Engineer: The target is a C40 family peptidase from Methanobrevibacter sp.

Target sequence: MMQLRDKFISLLVKAVNNHAIYLWSAQGEKVIDLSEEEIKMKYETSEANAKRVINHINMLKHYNWLTSKTKAYDCSGLVCHCLSSCKRESENFDLCADDLIKRYKKVDYPTAGCLVHRKGHIGVYIGYDNIIEAKGRDYGVVVSPFYRTEWEDFCDPFAA

Starting minibinder sequence: MPPRRRQDRRDARRRDDDDDYPPMSPAEFFRQLSAILDLARYFDLSAEEVLSRIEKLIKMFAR

The two are predicted to dock like this:
């Protein structure tokens, strides 16, 4: 469990470093493999939100930040993908935020590797009063400060 | 429960699909910057990695 926790956090930091984007229903798709048509027709539910995603991708292309390591996620997709990739969960593991929080041991305050949750949204506490989250289409996957009052529940995927 | 397929995930996703975060305000910019600096300090990141994250933050704010 300790090795898996460290790997889980490492994968999240890599997602930040590789400029991962927010895309509804995504769970680790390579951004270079996504067409505008797929974003509009297979992922997003509105044209306005699809345009926000496409604008983010175009910015990454413009500044040469888009690579084969740049991936797309929504909030729970990031968590599920990284839990699968670190081997804490199976390859096809897929739960929404509200189901993820129910799956693991509840804790009163997060430590590194704990999930932080509010209805409809989830992120990962990485220590030092910071989280990593797929925050939204105008942000992507980012590190954010942890403010206790913004979160409702916590759980530990790596508790014994 | 069997794993959901990608299409099922889109159809069964959270009711608040709009991520509801507004465009980045100056206050949110400084919150994000502070988090990047903490990440750099506590996760032993290279100067290149830190600069890349800060540069992206500036570009996201300036859009």
């Amino acid at each position: 469990m300790m090795q898996l926790r460290d790997k889980f956090i490492s994968l999240l930091v890599k997602a930040v470093n590789n400029h991962a984007i927010y895309l509804w229903s995504a769970q680790g798709e390579k951004v270079i493999d996504l067409s505008e048509e797929e974003i509009k027709m297979k992922y997003e539910t509105s044209e306005a939100n699809a345009k926000r995603v496409i604008n983010h991708i175009n910015m990454l292309k413009h500044y040469n930040w888009l690579t084969s390591k740049t991936k797309a996620y929504d909030c729970s997709g990031l968590v599920c993908h990284c839990l699968s990739s670190c081997k804490r969960e199976s390859e096809n593991f897929d739960l929404c935020a509200d189901d993820l929080i129910k799956r693991y041991k509840k804790v009163d305050y997060p430590t590194a590797g704990c999930l932080v949750h509010r209805k409809g949204h989830i992120g990962v506490y990485i220590g030092y009063d910071n989280i990593i989250e797929a925050k939204g289409r105008d942000y992507g996957v980012v590190v954010s400060p942890f403010y206790r009052t913004e979160w409702e529940d916590f759980c530990d995927p790596f508790a014994a | 429960m069997p794993p959901r397929r990608r299409q099922d995930r889109r159809d069964a996703r959270r009711r608040d699909d709009d991520d509801d975060y507004p465009p980045m305000s100056p206050a949110e910019f400084f919150r994000q910057l502070s988090a990047i600096l903490d990440l750099a300090r506590y996760f032993d990141l290279s100067a290149e990695e830190v600069l890349s994250r800060i540069e992206k933050l500036i570009k996201m704010f300036a859009r």

Analyst: All the structures and binding effects discussed here are computed predictions, and none has been measured.

Engineer: What happens when the binder changes alanine 35 to threonine and glutamate 49 to aspartate?

Analyst: The modelled interface deteriorates. In the binder's second helix, Ala35 rests against target Val143 and Ser144. Threonine also reaches target Asn130 and Pro145 and hydrogen-bonds to the Val143 backbone. In the third helix, position 49 gives up a faint contact with target Asn17, while binder Lys56 loses target His56. Either substitution could be responsible.

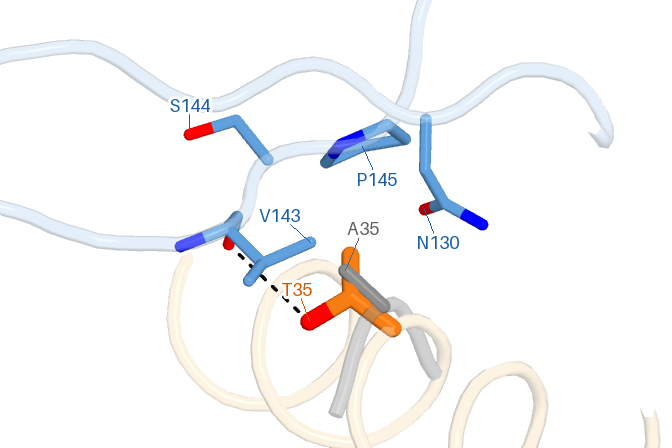
Alanine 35 to threonine beside target Asn130, Val143, Ser144 and Pro145, with the old side chain gray, the new one orange and target residues blue. Each close-up shows one of several predicted models, with close polar atoms joined by dashes; a bond that most other predictions lack is treated as absent in the text.

Engineer: What about aspartate 19 to glycine, in the binder's long loop?

Analyst: The prediction is essentially unchanged. Asp19 only grazes target Arg52 and Arg137, and glycine makes similarly faint contacts over a wider patch. Binder Arg9 trades its salt bridge with target Asp94 for one with Glu29. The starting design remains the parent sequence.

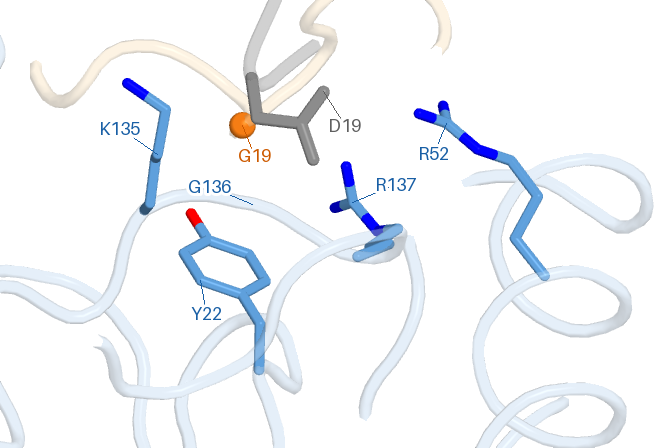
Aspartate 19 to glycine, with target Tyr22, Arg52, Lys135, Gly136 and Arg137.

Engineer: How does aspartate 38 to glutamate fare alongside methionine 60 to isoleucine?

Analyst: This variant comes out far behind in the prediction. Asp38, in the second helix, hydrogen-bonds to target Asn130; the longer glutamate keeps contact but loses the bond. Met60, in the third helix, lies against target His56, Met59 and Asp138, while isoleucine retains only Met59. Its shorter, branched side chain may lack the reach, though either loss could matter.

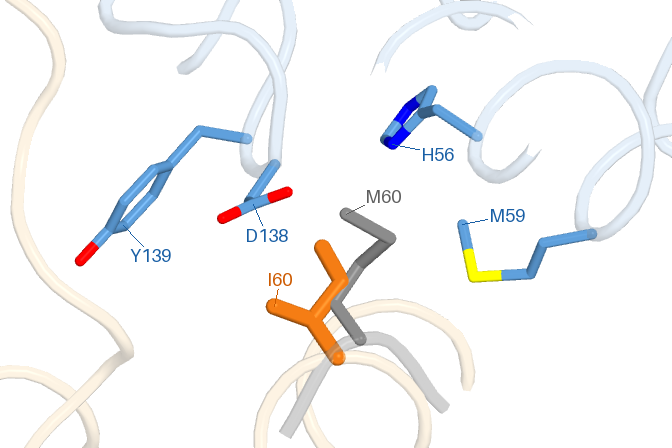
Methionine 60 to isoleucine, with target His56, Met59, Asp138 and Tyr139.

Engineer: And aspartate 17 to methionine with proline 23 to lysine?

Analyst: The modelled interface holds level. Both loop residues start with only marginal contacts, Asp17 with target Trp24 and Pro23 with target Tyr139. Met17 settles against target Gly120 through a hydrogen bond between backbones, which needs no particular side chain, and Lys23 finds no lasting partner.

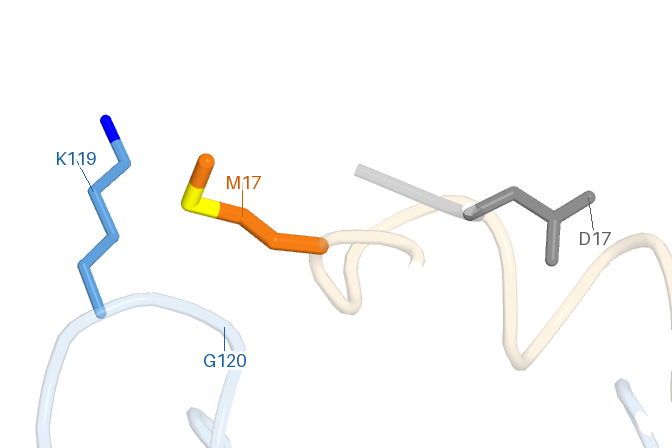
Aspartate 17 to methionine near target Lys119 and Gly120, with the old binder overlaid on the new pose.

Engineer: What does arginine 63 to glutamine do at the binder's C-terminus?

Analyst: It makes little computed difference. Arg63 forms a salt bridge with target Asp138, whereas neutral glutamine merely brushes that residue and target Met59. The terminal charge pair seems dispensable.

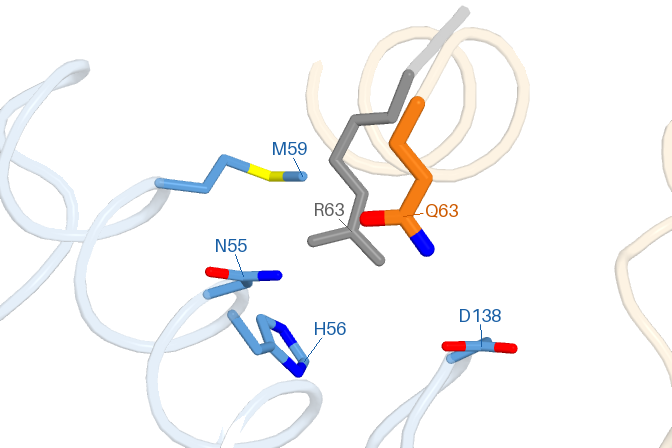
Arginine 63 to glutamine, with target Asn55, His56, Met59 and Asp138.

Engineer: Suppose we combine arginine 14 to threonine with tyrosine 42 to isoleucine.

Analyst: That pair is computed to be unfavorable. Arg14, in the first helix, lies against target Trp24, a contact the short threonine does not keep. In the second helix, Ile42 still meets target Tyr128 but has no aromatic ring to offer, and neighboring binder Phe43 loses target Ile126. Reduced packing at either site could explain the result.

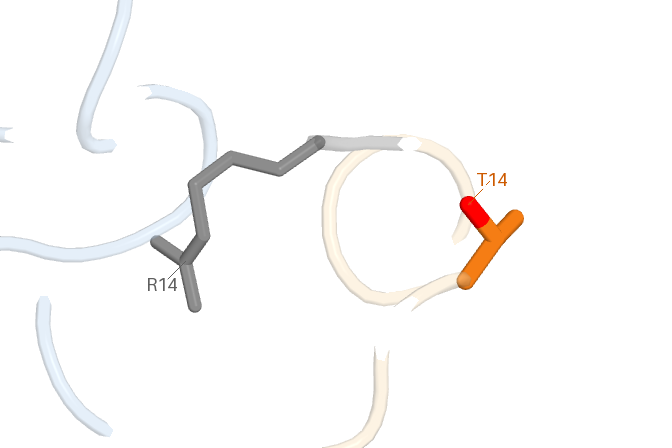
Arginine 14 to threonine, with the old binder overlaid on the new pose and no target residue near enough to draw.

Engineer: How about proline 3 to leucine and methionine 60 to phenylalanine?

Analyst: The variant runs even with the parent sequence in the prediction, although its pose shifts. Near the N-terminus, position 3 loses only a glancing contact with target Asn92. Phe60 keeps methionine's contacts with target His56, Met59 and Asp138, unlike isoleucine, suggesting that this site accepts a hydrophobic side chain with enough reach.

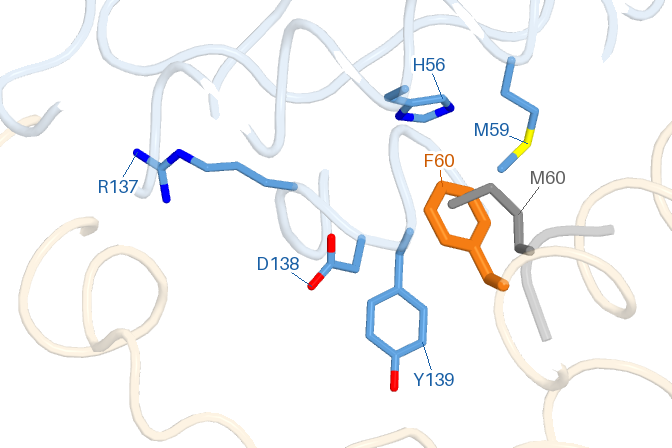
Methionine 60 to phenylalanine, with target His56, Met59, Arg137, Asp138 and Tyr139.

Engineer: What follows from glutamine 32 to glutamate plus lysine 59 to phenylalanine?

Analyst: The modelled interface deteriorates sharply, and the pose moves. Gln32, in the second helix, contacts target Tyr139 and hydrogen-bonds to Ser144. Glutamate exchanges these for a salt bridge with target Lys135 and contact with Pro145. In the third helix, Lys59 lies along target Tyr63 and Trp65, but phenylalanine engages neither. Both original arrangements are lost, so the cost cannot be assigned to one.

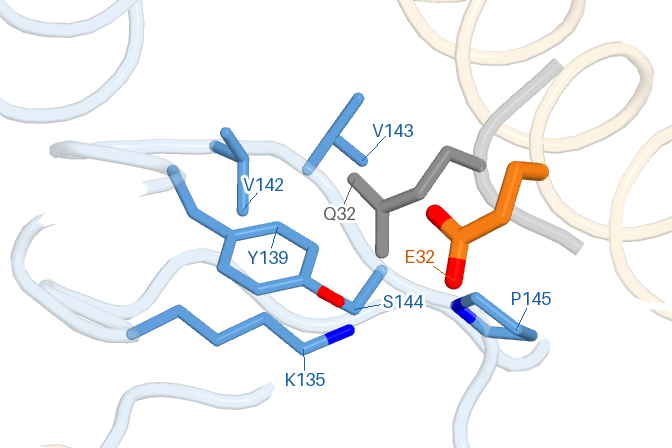
Glutamine 32 to glutamate, with target Lys135, Tyr139, Val142, Val143, Ser144 and Pro145.

Engineer: What about arginine 15 to serine with glutamate 55 to lysine?

Analyst: The computed effect is neutral. Loop position 15 has no stable partner before or after. In the third helix, Lys55 preserves glutamate's packing against target Trp65 and adds Tyr63. Since the charge reversal is tolerated, the side chain's hydrocarbon portion may be what counts there.

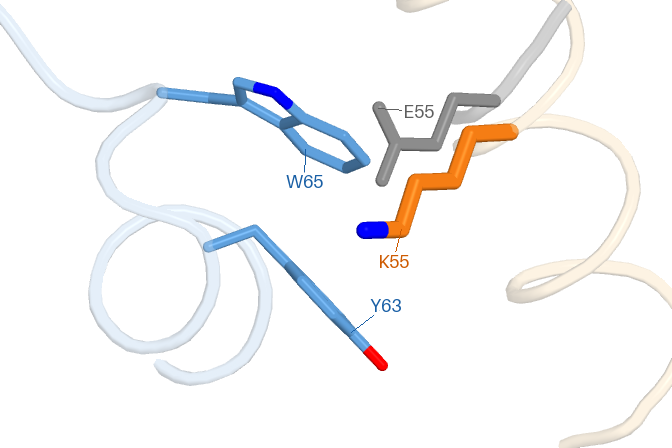
Glutamate 55 to lysine, with target Tyr63 and Trp65.

Engineer: And arginine 5 to leucine together with arginine 9 to aspartate?

Analyst: The prediction hardly changes, though the binder repositions. Arg5 only skims target Asp94, but Arg9, in the first helix, forms a salt bridge with it and hydrogen-bonds to target Gln27 and the Ser25 backbone. Neither replacement holds a contact. Binder Lys56 gains a hydrogen bond to target His19, but the contacts do not really explain this tolerance.

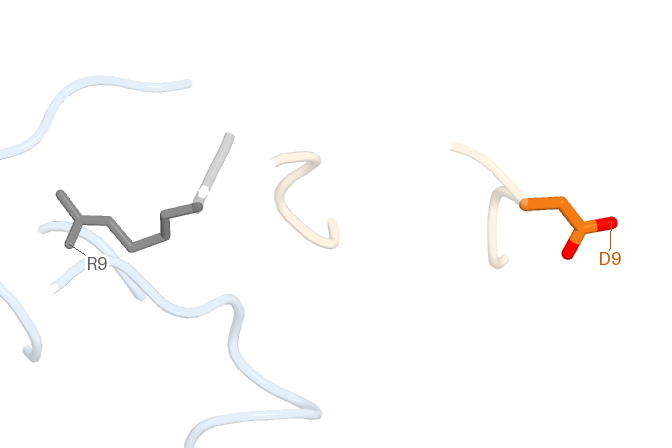
Arginine 9 to aspartate, with the old binder overlaid on the new pose and no target residue within drawing range.

Engineer: Where does proline 22 to alanine with alanine 35 to glutamate land?

Analyst: Far behind in the prediction, with no reliable placement of the binder. In the parent sequence, Pro22 lightly touches target Tyr139 and Ala35 sits against the target's Val143–Ser144 strand. Glutamate might force bulk and charge into a tight space, or losing proline might loosen the loop. There are no dependable new contacts to distinguish these ideas.

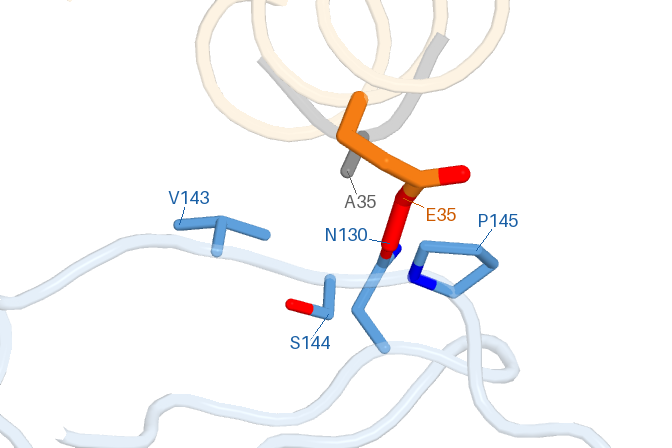
Alanine 35 to glutamate, with target Asn130, Val143, Ser144 and Pro145.

Engineer: What does serine 52 to glutamate do?

Analyst: The modelled interface improves. Ser52, in the third helix, hydrogen-bonds to target His19. Glutamate keeps that bond and also packs against His19 and target Trp65, so the likely advantage is extra reach combined with a good hydrogen-bond acceptor. Binder Leu39 also picks up target Val13, while the Arg63 salt bridge disappears. This variant becomes the parent sequence.

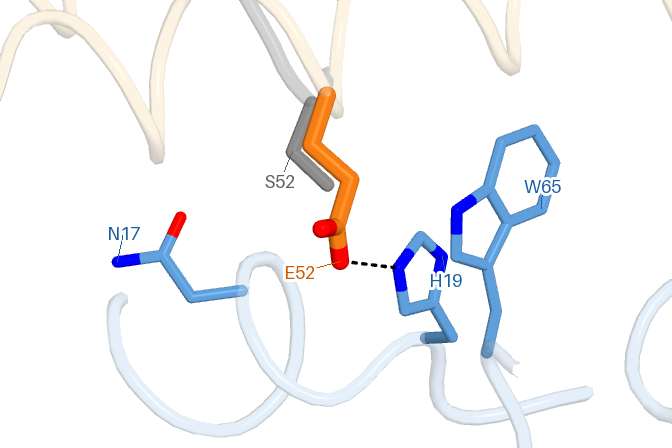
Serine 52 to glutamate, with target Asn17, His19 and Trp65.

Engineer: With Glu52 in place, what about tyrosine 21 to phenylalanine?

Analyst: The computed result is a tie. Removing this loop residue's hydroxyl removes its hydrogen bond to target Arg118, but the ring still rests against target Lys135 and Tyr139. The hydroxyl appears optional.

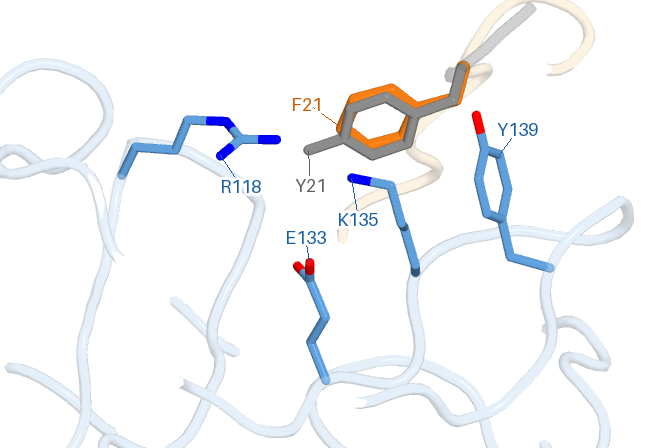
Tyrosine 21 to phenylalanine, with target Arg118, Glu133, Lys135 and Tyr139.

Engineer: How do methionine 1 to leucine and methionine 24 to glutamine fare?

Analyst: They are computed to be strongly unfavorable, leaving the binder without a trustworthy pose. Met1 has no regular target contact, whereas Met24, in the loop before the second helix, packs against target Tyr139. Putting a polar amide in that hydrophobic contact is the likelier cause, though it is not tested alone.

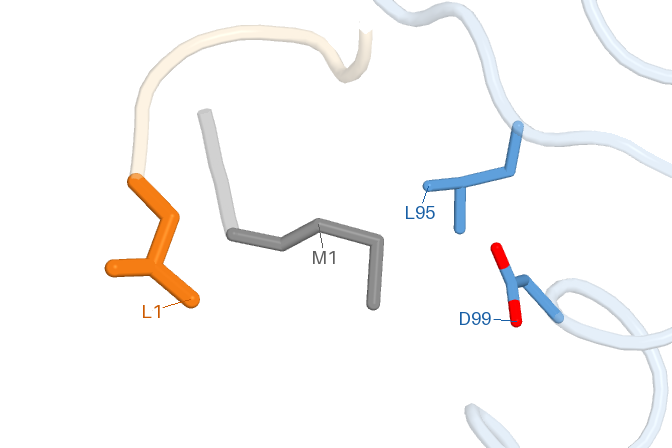
Methionine 1 to leucine near target Leu95 and Asp99, with the variant overlaid on the earlier design's pose.

Engineer: What happens with alanine 35 to histidine?

Analyst: The modelled interface deteriorates severely. Histidine keeps alanine's contacts in this parent sequence, target Val143, Ser144 and Pro145, and adds a hydrogen bond to Asn130. However, nearby binder Arg31 loses target Pro145. The ring may crowd the helix against the strand. A need for a small residue would also fit the threonine and glutamate variants, although only histidine is tested alone.

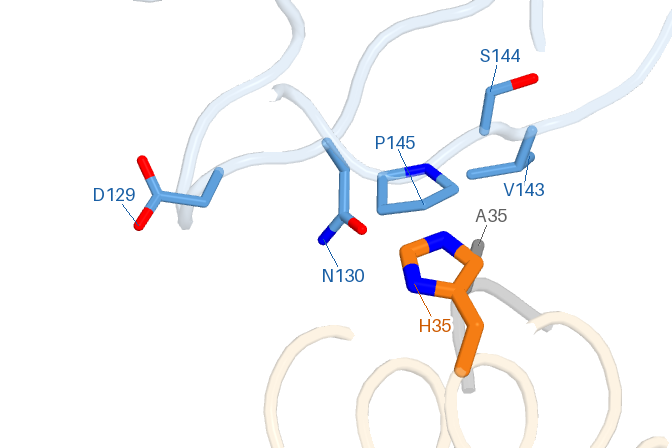
Alanine 35 to histidine, with target Asp129, Asn130, Val143, Ser144 and Pro145.

Engineer: And leucine 45 to phenylalanine with glutamate 52 to asparagine?

Analyst: The variant comes out behind in the prediction. In the loop before the third helix, Phe45 turns leucine's faint contacts with target Val13 and Asn17 into real packing. The shorter Asn52, however, loses target His19 and scarcely reaches Trp65. That loss plausibly outweighs the gain, though phenylalanine could carry its own cost.

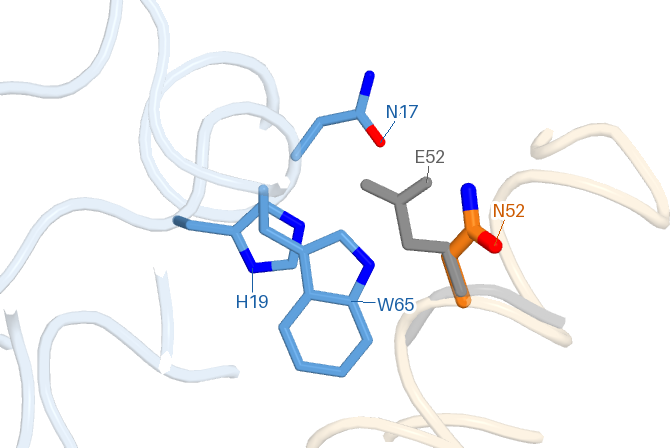
Glutamate 52 to asparagine, with target Asn17, His19 and Trp65.

Engineer: What about arginine 15 to tyrosine with glutamate 52 to tryptophan?

Analyst: The computed effect is unfavorable. In this parent sequence, Arg15 forms a salt bridge with target Asp98, while also lying near the like-charged Lys119; tyrosine makes no lasting contact. Trp52 leans on target Asn17 and His19 but gives up the His19 hydrogen bond and the Trp65 contact. Bulk alone seems a poor replacement for glutamate, although the lost salt bridge may contribute.

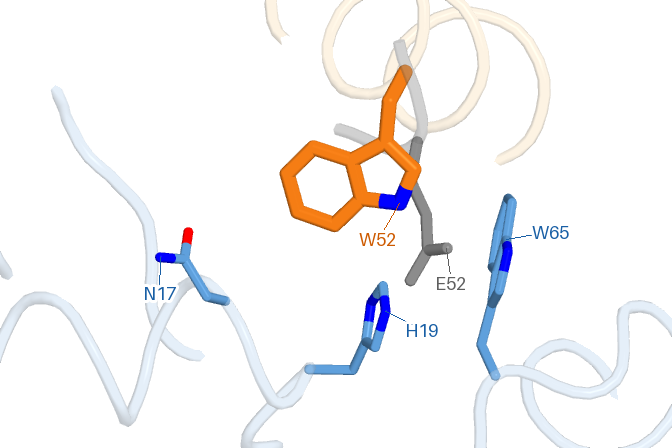
Glutamate 52 to tryptophan, with target Asn17, His19 and Trp65.

Engineer: How does aspartate 19 to glycine combine with arginine 53 to glutamine?

Analyst: The pair comes out ahead in the prediction and is carried forward. In the third helix, Arg53 hydrogen-bonds to target Asn17 and His19. Glutamine instead packs against target Val16 and hydrogen-bonds to its backbone. Position 19 goes from no stable contact to faint ones, while nearby binder Asp16 and Asp17 gain target Cys75 and Gly120, respectively, perhaps through added loop flexibility. Glycine alone was neutral earlier, which points toward Gln53, but the parent sequence differed and the substitutions may cooperate.

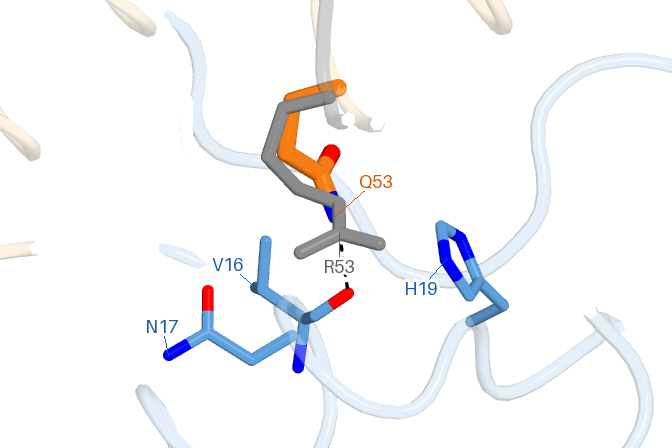
Arginine 53 to glutamine, with target Val16, Asn17 and His19.

Engineer: Which design is best overall?

Analyst: The one combining aspartate 19 to glycine, serine 52 to glutamate and arginine 53 to glutamine. It comes out far ahead of the start in the prediction, with a confidently modelled interface.

Final sequence: MPPRRRQDRRDARRRDDDGDYPPMSPAEFFRQLSAILDLARYFDLSAEEVLEQIEKLIKMFAR

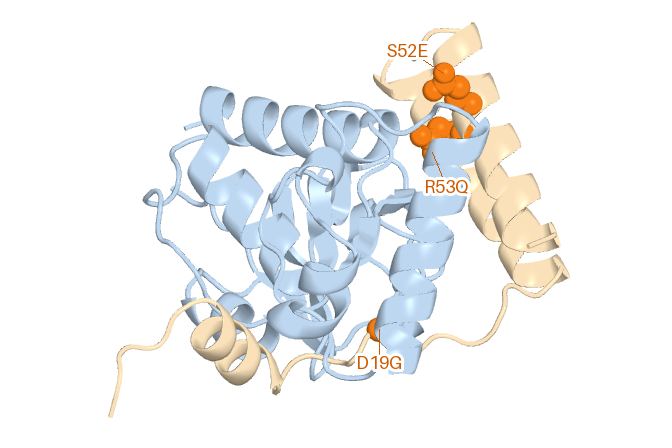
The whole final complex, with the target pale blue, the binder pale orange and side chains that differ from the start as orange spheres.

Engineer: What does this target want from a binder?

Analyst: In the binder's third helix, the predictions favor glutamate at 52, spanning target His19 and Trp65, and glutamine at 53 against Val16, at least alongside Gly19. In the second helix, they favor a small alanine at 35 against the target's Val143–Ser144 strand. Binder Leu39 and Phe43 cover a hydrophobic patch that includes target Val13, and Arg10 and Arg13 contact the region around target Trp24, though none of these binder positions is varied.

Evidence from paired substitutions is less certain, but favors keeping binder Met24 against target Tyr139, Gln32 and Asp38 bonded to Ser144 and Asn130, Tyr42 against Tyr128, and Lys59 against Tyr63. Methionine or phenylalanine suits position 60. The binder's Tyr21 hydroxyl and the charges at 55 and 63 appear negotiable.

The predictions argue against enlarging position 35, trading away the His19 hydrogen bond at 52, or assuming that a new contact compensates for a disturbed fit.